# A minibinder against a Rikenellaceae PepSY-like protein

The target is a putative beta-lactamase-inhibitor-like PepSY-like domain-containing protein from Rikenellaceae.

Target sequence: MVFATEGVKRNAMKKLFIFSLLLLSLSALANDGRPIGQEQLPATARQFIEKYYPNTVVTLARVEGMSIMHREYEVVLSDATRIEFRGNGEWQQVDSREPLPQGIVPREIASYVAERFPRERIVGIERDRYHYEVALESGAELQFDSRFRLTDIDD

Starting binder sequence: MSESEREEYAERFGEYVRELLAKLLPSGDRRRMARLYAIIREVAERPDDQEAYLRAMNRLEDIMEEFERSR

Predicted complex (target, then binder):
């Protein structure tokens, strides 16, 4: 931000500098993403929310990433569910205080957890090209490969 | 898929294509350019298939990642 260069301006620039540091601190606390309206989410992301969380409202939506291929959308719902979507709108991470709705976790993974951890429910899932990671109510985390085979347990 | 949804998917896919093309053209990477063109053709054959757009965008991201790692 550029302003006039006189002596009184020197004090104003110090105040603007301090204010800018405070704004940067607030941005760091609120994540680096730029706030957006939910209508700016990709169609795939809006469809996901309507399908699996029809009784919630979006309380926060943010977009991060300068290029479409590195773009991420973060959404927080009224039930405190947090979802990250990729630039094309496919989900990348879902975290909730409640068990995830049926249909989000691949059937093979859900069946595995139900059989091997029958008293646990899945409250979080994250995926990338090679792996899935699920979080159970106990805080245990299970990692599966792209063919849904268990590869790690971190309890 | 509604007409407005199809237009949105097509526009977003176009963003992916333009971004990858901007990297590949100056590089002279003919093999990855051929892969890009093949993906565009596949999407054009299924213009109302929502999943085809999503798969295509994922494949373009893979090509970009491979390209960036190879430099």
């Amino acid at each position: 931000m550029v302003f006039a260069t006189e002596g009184v301006k020197r004090n104003a620039m110090k105040k603007l500098f301090i204010f800018s540091l405070l704004l940067l601190s607030l941005s760091a606390l609120a994540n680096d993403g730029r706030p957006i309206g939910q209508e700016q989410l990709p169609a795939t992301a809006r469809q996901f929310i309507e399908k699996y969380y029809p009784n919630t409202v979006v309380t926060l939506a943010r977009v991060e990433g300068m290029s479409i291929m590195h773009r991420e959308y973060e959404v927080v719902l009224s039930d405190a569910t947090r979802i990250e979507f990729r630039g094309n709108g496919e989900w990348q991470q879902v975290d909730s205080r409640e068990p995830l709705p049926q249909g989000i976790v691949p059937r093979e993974i859900a069946s595995y957890v139900a059989e091997r951890f029958p008293r646990e429910r899945i409250v979080g899932i994250e995926r990338d090209r090679y792996h899935y990671e699920v979080a159970l109510e106990s805080g245990a985390e299970l990692q599966f490969d792209s063919r849904f085979r268990l590869t790690d347990i971190d309890d | 898929m509604s007409e407005s949804e199809r237009e949105e998917y097509a526009e977003r896919f176009g963003e992916y294509v333009r971004e990858l093309l901007a990297k590949l053209l100056p590089s002279g990477d003919r093999r990855r350019m051929a892969r890009l063109y093949a993906i565009i053709r596949e999407v054009a054959e299924r213009p109302d298939d929502q999943e085809a757009y999503l798969r295509a965008m994922n494949r373009l991201e893979d090509i970009m990642e491979e390209f960036e790692r190879s430099r």

Every structure and every effect on binding described here is a computed prediction, not a measurement.

## Helix 1 and the middle of helix 3

The predicted effect of E5R+E8K+E19A on binding is strongly detrimental. In the starting binder's helix 1, Glu5 hydrogen-bonds to target Gln47, Glu8 forms a salt bridge with target Arg46, and Glu19 hydrogen-bonds to the target loop at Ser67 and the Ile68 backbone. The variant cannot be placed reliably on the target. Lysine would bring a positive charge toward Arg46, and an alanine side chain cannot bond to the loop, but the three substitutions cannot be judged separately.

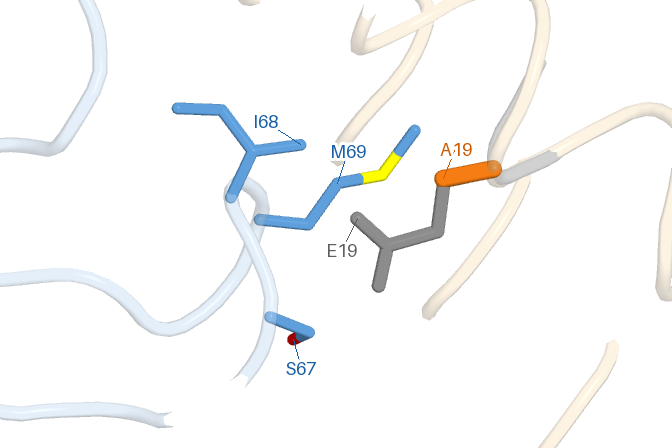
E19A laid onto the earlier pose, with the old side chain gray, the new one orange, and target Ser67, Ile68 and Met69 blue. These views use one predicted model apiece and draw its polar contacts as dashes; some don't hold up in repeat predictions, and the text doesn't count them.

The Y9I+R12L+E61S variant is predicted to bind the target more tightly than the starting design. Binder Ile9 keeps the tyrosine's contact with target Ala43 but gives up its hydrogen bonds to Thr44 and Gln47. Target Thr44 now meets binder Gln50 and Leu54 instead. Binder Leu12 still rests against target Asn88, losing the arginine's bonds to Tyr73 and the Gly87 backbone but also removing a positive charge near target Arg71. Binder Ser61 gives up a salt bridge to target Arg86.

Smaller side chains and less repulsion may let the helices settle better, outweighing the lost bonds. All three substitutions are carried forward.

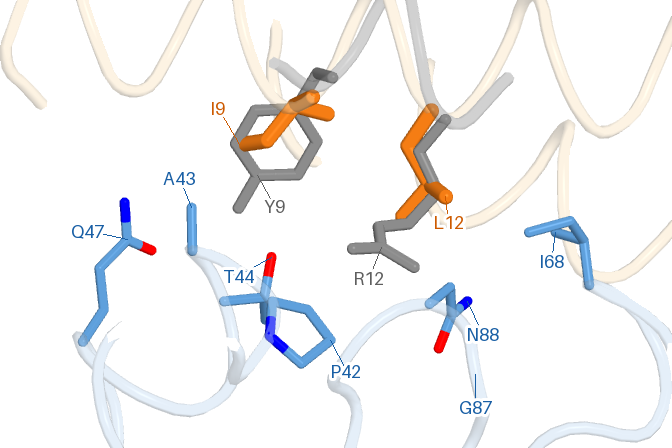
R12L and Y9I, with target residues including Ala43, Thr44, Gln47 and Asn88.

If the binder undergoes L54E+N58K+E68T, its complex with the target is expected to form far less readily. In the best design so far, binder Leu54 lies against target Thr44, Asn88 and Glu90, binder Asn58 hydrogen-bonds to Arg86, Asn88 and Glu90, and binder Glu68 bonds to target His70. No dependable pose emerges for the variant, plausibly because it would put an acid beside Glu90 and a base beside Arg86.

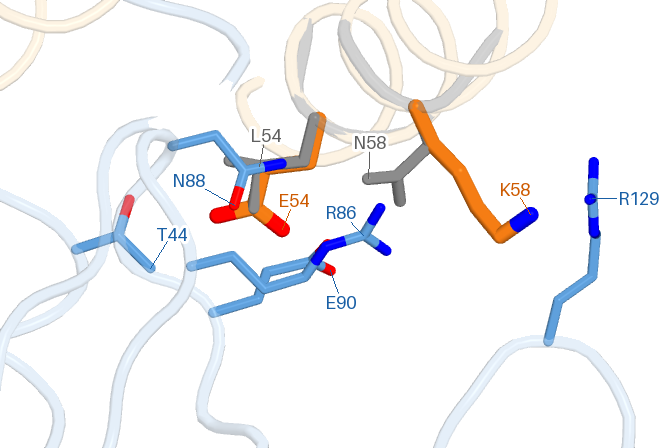
N58K and L54E overlaid on the earlier pose, near target Thr44, Arg86, Asn88 and Glu90.

## The target's Ser67 to His70 loop and Arg129

The computed effect of E5S+E19L is very unfavorable, leaving the binder's position uncertain. Binder Glu19 has been hydrogen-bonding to target Ser67 and the backbone of Ile68 and Met69, which a leucine side chain cannot do. Serine at binder position 5 may also be too short to reach target Gln47.

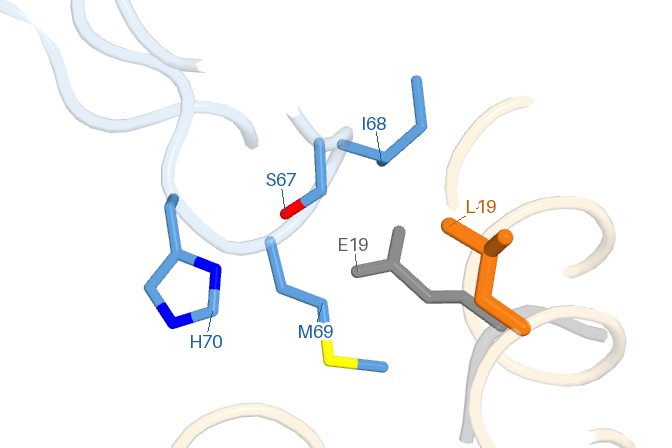
E19L superimposed on the earlier pose, beside target Ser67, Ile68, Met69 and His70.

The E15I+D62N variant is modelled as binding less tightly than the best design so far. Binder Ile15 touches target Ile68, as the glutamate does. Binder Asn62 stays against target Arg129 but, being neutral, loses the salt bridge. Binder Glu19 also lets go of target Ser67 and Met69, so the cost could arise at either site.

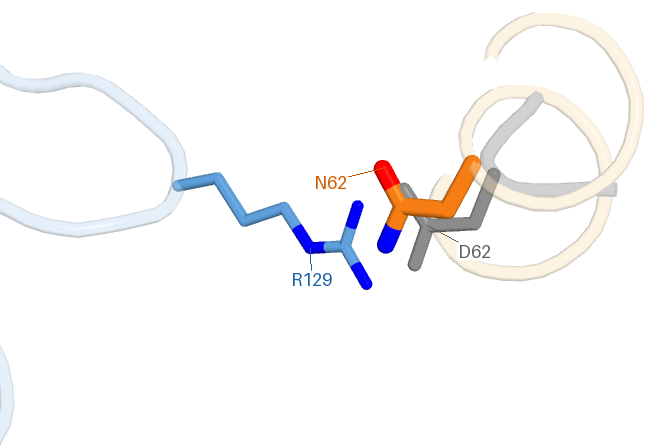
D62N beside target Arg129.

With E11Q+E65D, the complex is predicted to form more readily. Binder position 11 makes no lasting target contact as either residue. Shortening the acid at binder position 65 trades a salt bridge with target Arg129 for a hydrogen bond to target His70, which loses its bond to binder Glu68. The backbone of binder Leu54 gains a hydrogen bond to target Asn88, while binder Glu19 loses one to the target's Met69 backbone. Helix 3 may sit better as a result, though the contacts do not settle this. Both substitutions are kept.

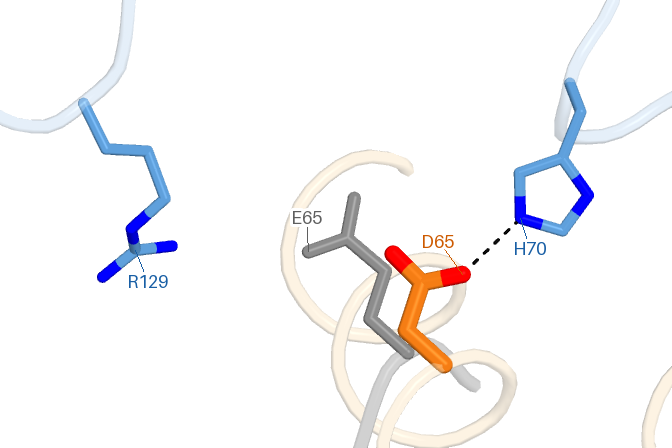
E65D with target His70 and Arg129.

The effect of E19H+D62I on predicted binding is severely detrimental, and no convincing complex is found. Binder Glu19 has been bonding to the backbone of target Ile68, and binder Asp62 pairing with target Arg129. Since the binder's Asp65 now faces His70, isoleucine would remove the remaining salt bridge to that arginine, while histidine is probably a poor substitute for a carboxylate at the loop.

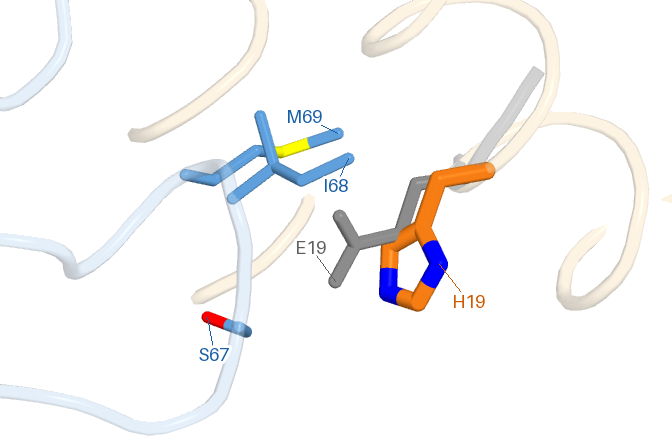
E19H laid onto the earlier pose, with target Ser67, Ile68 and Met69.

## Around target Asn88 and Ile68

The I9Y+L12R+S61E variant is predicted to bind far less tightly than the best design so far. It restores three starting residues, replacing binder Ile9 against target Ala43, binder Leu12 against target Asn88, and the scarcely engaged binder Ser61. Its placement is unreliable. Renewed bulk and repulsion from target Arg71 may contribute, but the starting design forms an interface with these same residues, so the contacts do not explain the size of the loss.

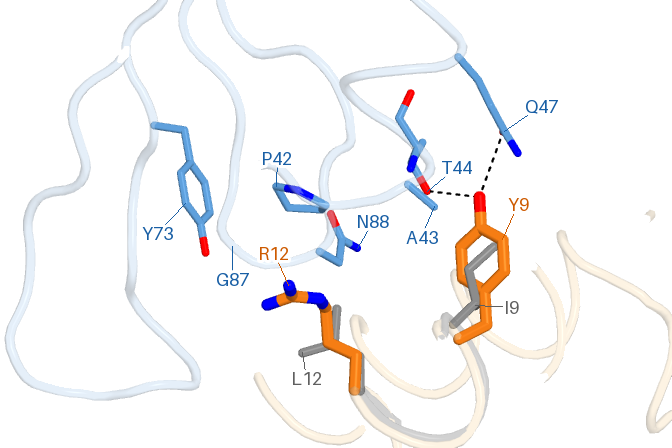
L12R and I9Y, with target residues including Ala43, Thr44, Tyr73 and Asn88.

If the binder takes on E15H+N58D, the complex is expected to form much less readily. Binder His15 keeps the contact with target Ile68. Binder Asp58 still hydrogen-bonds to target Asn88 and even forms a salt bridge with Arg86, but it puts a negative charge beside target Glu90, formerly a hydrogen-bond partner. An amide both donates and accepts hydrogen bonds, which probably suits this mixed-charge site better than a carboxylate, although His15 may share the blame.

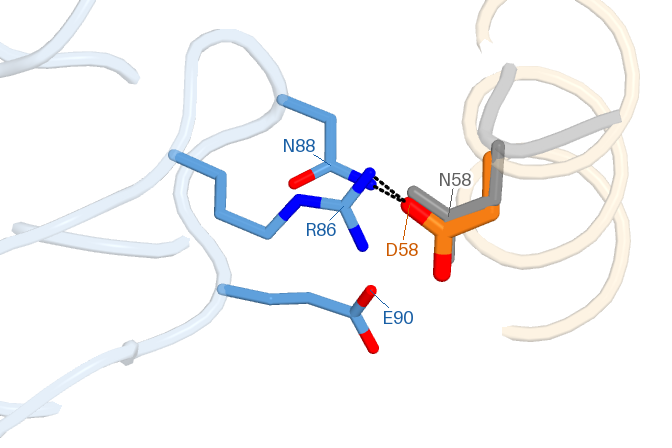
N58D among target Arg86, Asn88 and Glu90.

The modelled effect of L12K+M64Q is strongly unfavorable, with no well-defined docking. Binder Leu12 and Met64 offer nonpolar surfaces to target Asn88 and Met69, respectively. Lysine would return a positive charge to the neighborhood of target Arg71, and glutamine would probably make a poorer partner for a methionine.

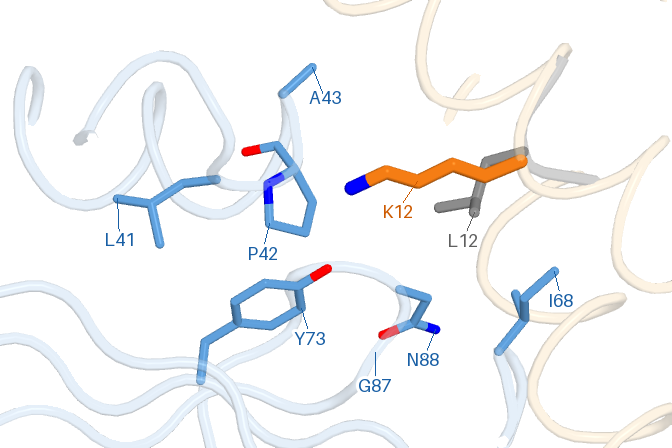
L12K overlaid on the earlier pose, with target residues including Pro42, Tyr73, Gly87 and Asn88.

The E5L+M57H+M64I variant is computed to bind much more weakly than the best design so far, and its pose is too uncertain to read. Leucine cannot keep binder Glu5's hydrogen bond to target Gln47. Binder Met57 and Met64 lie against target Asn88 and Met69, where a rigid ring and a branched side chain may fit less easily than flexible methionines.

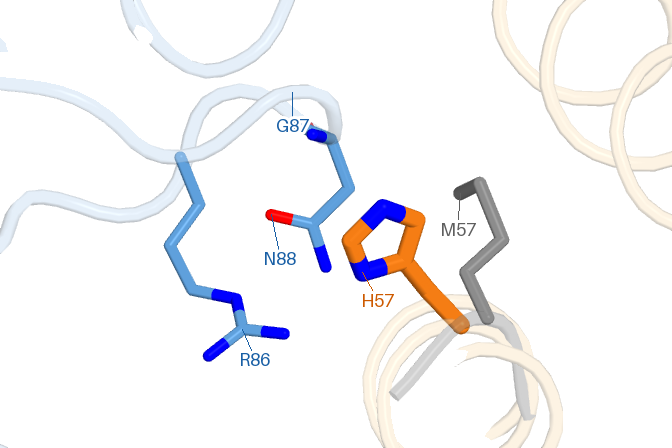
M57H superimposed on the earlier pose, near target Arg86, Gly87 and Asn88.

If the binder undergoes E7R+E15L, its complex with the target is predicted to form more readily. Binder position 7 has no persistent target contact before or after, and binder Leu15 only grazes target Ile68, which the glutamate touches more fully. Binder Glu19, one turn along the helix, regains its hydrogen bond to the backbone of target Met69. The benefit may be indirect, through the seating of the loop or the reduced negative charge on helix 1. Both substitutions go forward.

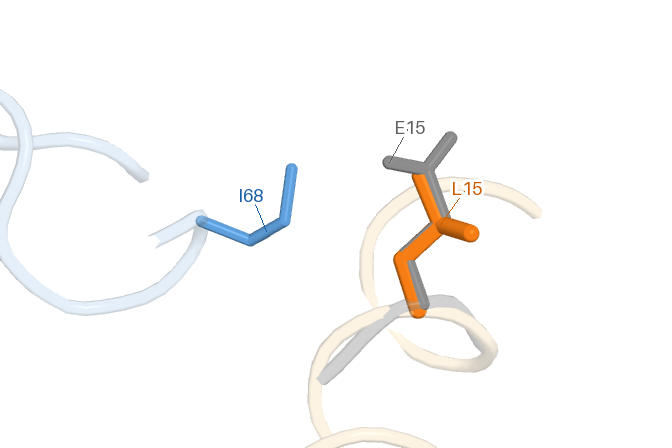
E15L beside target Ile68.

The predicted effect of E5I+L12M+Y16F is highly detrimental, and the binder finds no settled position. Binder Tyr16 spans two target loops, with its ring against Ile68 and Met69 and a hydrogen bond to the Asn88 backbone. Phenylalanine lacks the hydroxyl for that bond. The loss could equally involve binder Glu5's bond to target Gln47 or the fit of binder position 12 against target Asn88.

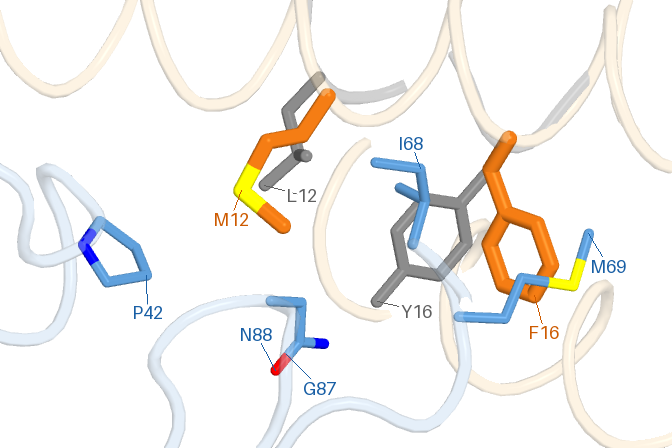
Y16F and L12M laid onto the earlier pose, with target Ile68, Met69, Gly87 and Asn88.

## The flanks and contact faces of helices 1 and 3

The K23H+R55D variant is predicted to bind about as tightly as the best design so far. Neither binder position steadily contacts the target with its old or new side chain, which may explain why even a charge reversal is tolerated. Binder Glu19 loses its bond to the target's Met69 backbone, suggesting that this bond alone is not decisive. The substitutions are not kept.

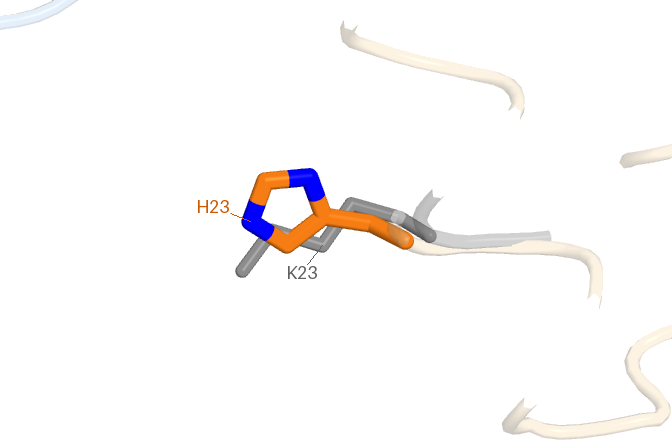
K23H, with no target residue near enough to be drawn.

With L12F+M57K+M64E, the complex is expected to form far less readily, and no trustworthy arrangement results. Binder Leu12 and Met57 both lean on target Asn88, and binder Met64 on target Met69. The variant would put a bulky ring and two charges into this packing, probably crowding it and incurring a cost for stripping water from the charged groups.

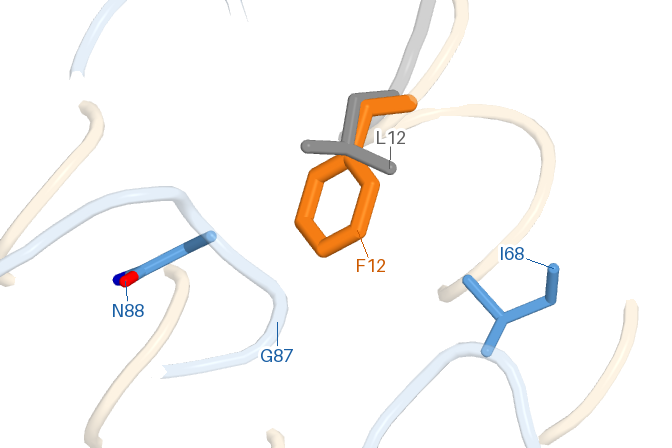
L12F overlaid on the earlier pose, beside target Ile68, Gly87 and Asn88.

The computed effect of N58S+M64W on binding is strongly detrimental. Binder Ser58 only brushes target Asn88, and the asparagine's hydrogen bonds to Arg86, Asn88 and Glu90 are gone. Binder Trp64 contacts target His70 as well as Met69, and binder Leu12 picks up target Ile68, while binder Glu19 no longer rests against Met69. The added packing may fail to repay the lost bonds, or the large indole may itself disturb the loop.

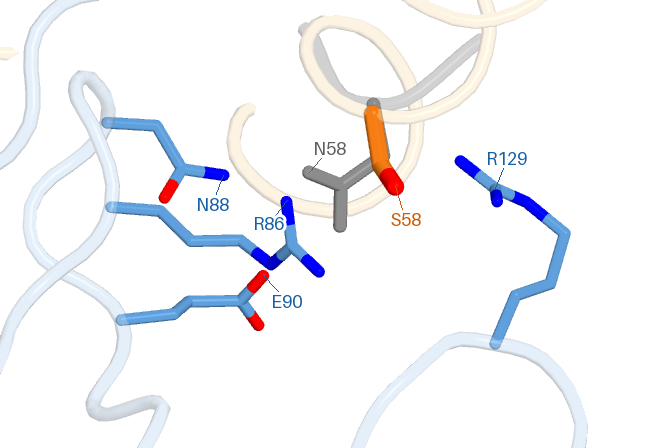
N58S with target Arg86, Asn88, Glu90 and Arg129.

The E19L+S61A variant is modelled as binding far less tightly than the best design so far, with no reliable placement. Binder Ser61 has only a glancing contact with target Met69 and His70, and alanine is a small change. The likelier cause is the loss of binder Glu19's hydrogen bonds to target Ser67 and the Ile68 and Met69 backbone.

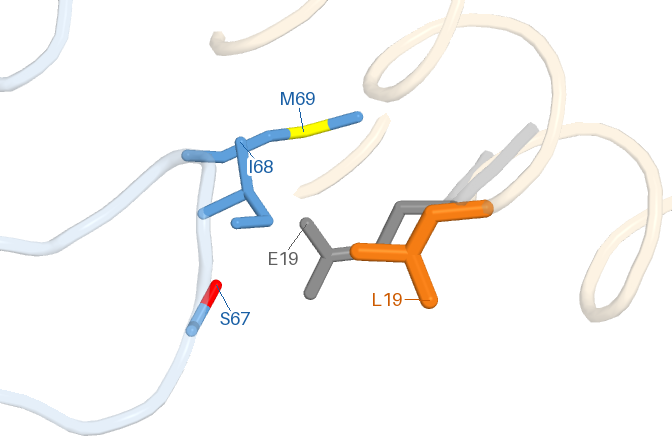
E19L superimposed on the earlier pose, with target Ser67, Ile68 and Met69.

If the binder carries E19S+Q50S, the complex is predicted to form much less readily, and its geometry is uncertain. Binder Glu19 reaches the target's Ser67 loop, and binder Gln50 hydrogen-bonds to target Thr44 and Gln47. Serine is polar too, but is probably too short to span these distances.

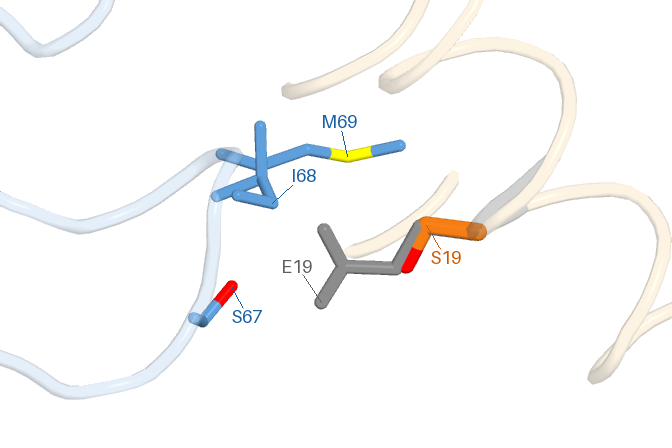
E19S laid onto the earlier pose, near target Ser67, Ile68 and Met69.

The predicted effect of I9V+N58L+D62H is very unfavorable. Binder Val9 only skims target Ala43 and Thr44, where isoleucine rests against Ala43. Binder Leu58 loses the asparagine's hydrogen bonds and hardly meets target Arg86, and binder His62 touches target Arg129 without a salt bridge. Binder Met1 gains a contact with target Gln47, apparently too little to compensate.

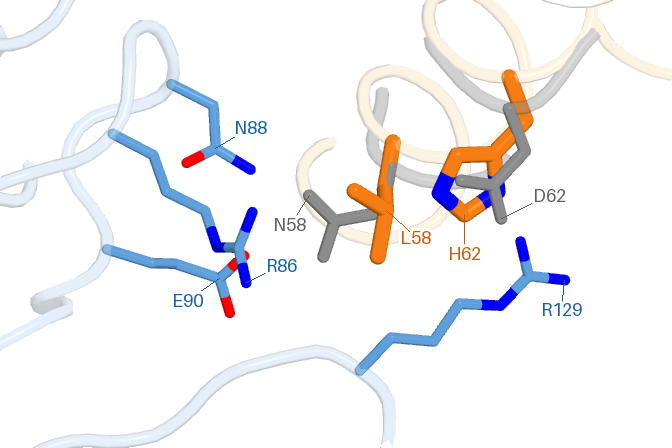
N58L and D62H with target Arg86, Asn88, Glu90 and Arg129.

## The whole interface

The best design overall combines Y9I+R12L+E61S, E11Q+E65D and E7R+E15L, and is predicted to bind far better than the starting design, with a confidently modelled interface.

Final binder sequence: MSESERREIAQLFGLYVRELLAKLLPSGDRRRMARLYAIIREVAERPDDQEAYLRAMNRLSDIMDEFERSR

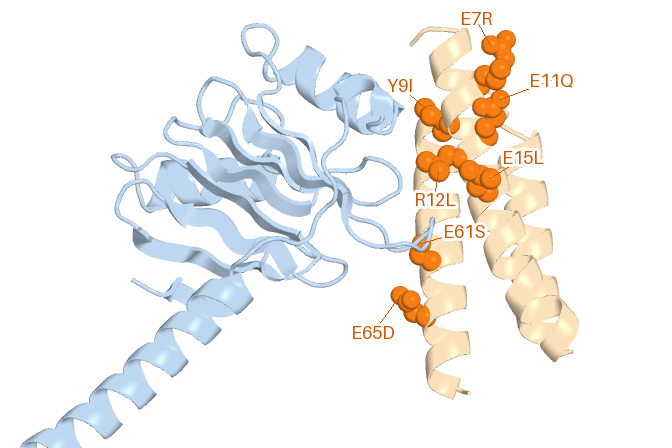
The final complex, with the target pale blue, the binder pale orange and the side chains that differ from the start as orange spheres.

The predictions favor a binder that surrounds target Asn88 and Met69 with medium-sized nonpolar side chains: Leu12, Leu54 and Met57 at the former, and Met64 at the latter. Binder Tyr16 links the two loops, and binder Ile9 covers target Ala43. Because substitutions are always made in groups, the preference at any single position is an inference.

Around that packing, the predictions favor polar side chains of suitable reach and charge. The most consistent cases are binder Glu19, against the target loop from Ser67 to Met69, and the neutral amide of binder Asn58, among target Arg86, Asn88 and Glu90. Every variant that replaces either is predicted to bind far worse. Binder Glu5, Glu8 and Gln50 hold the target helix from Ala43 to Gln47, while binder Asp62 and Asp65 engage target Arg129 and His70.

The predictions disfavor variants that put charged or bulky aromatic residues in place of the packed leucines and methionines, bring like charges near target Arg71 or Glu90, or make binder positions 19 and 58 shorter or nonpolar. There appears to be more freedom at binder positions 7, 11, 23 and 55, which make no lasting contact. Nor do they reward salt bridges as such: two of the favored variants each give one up.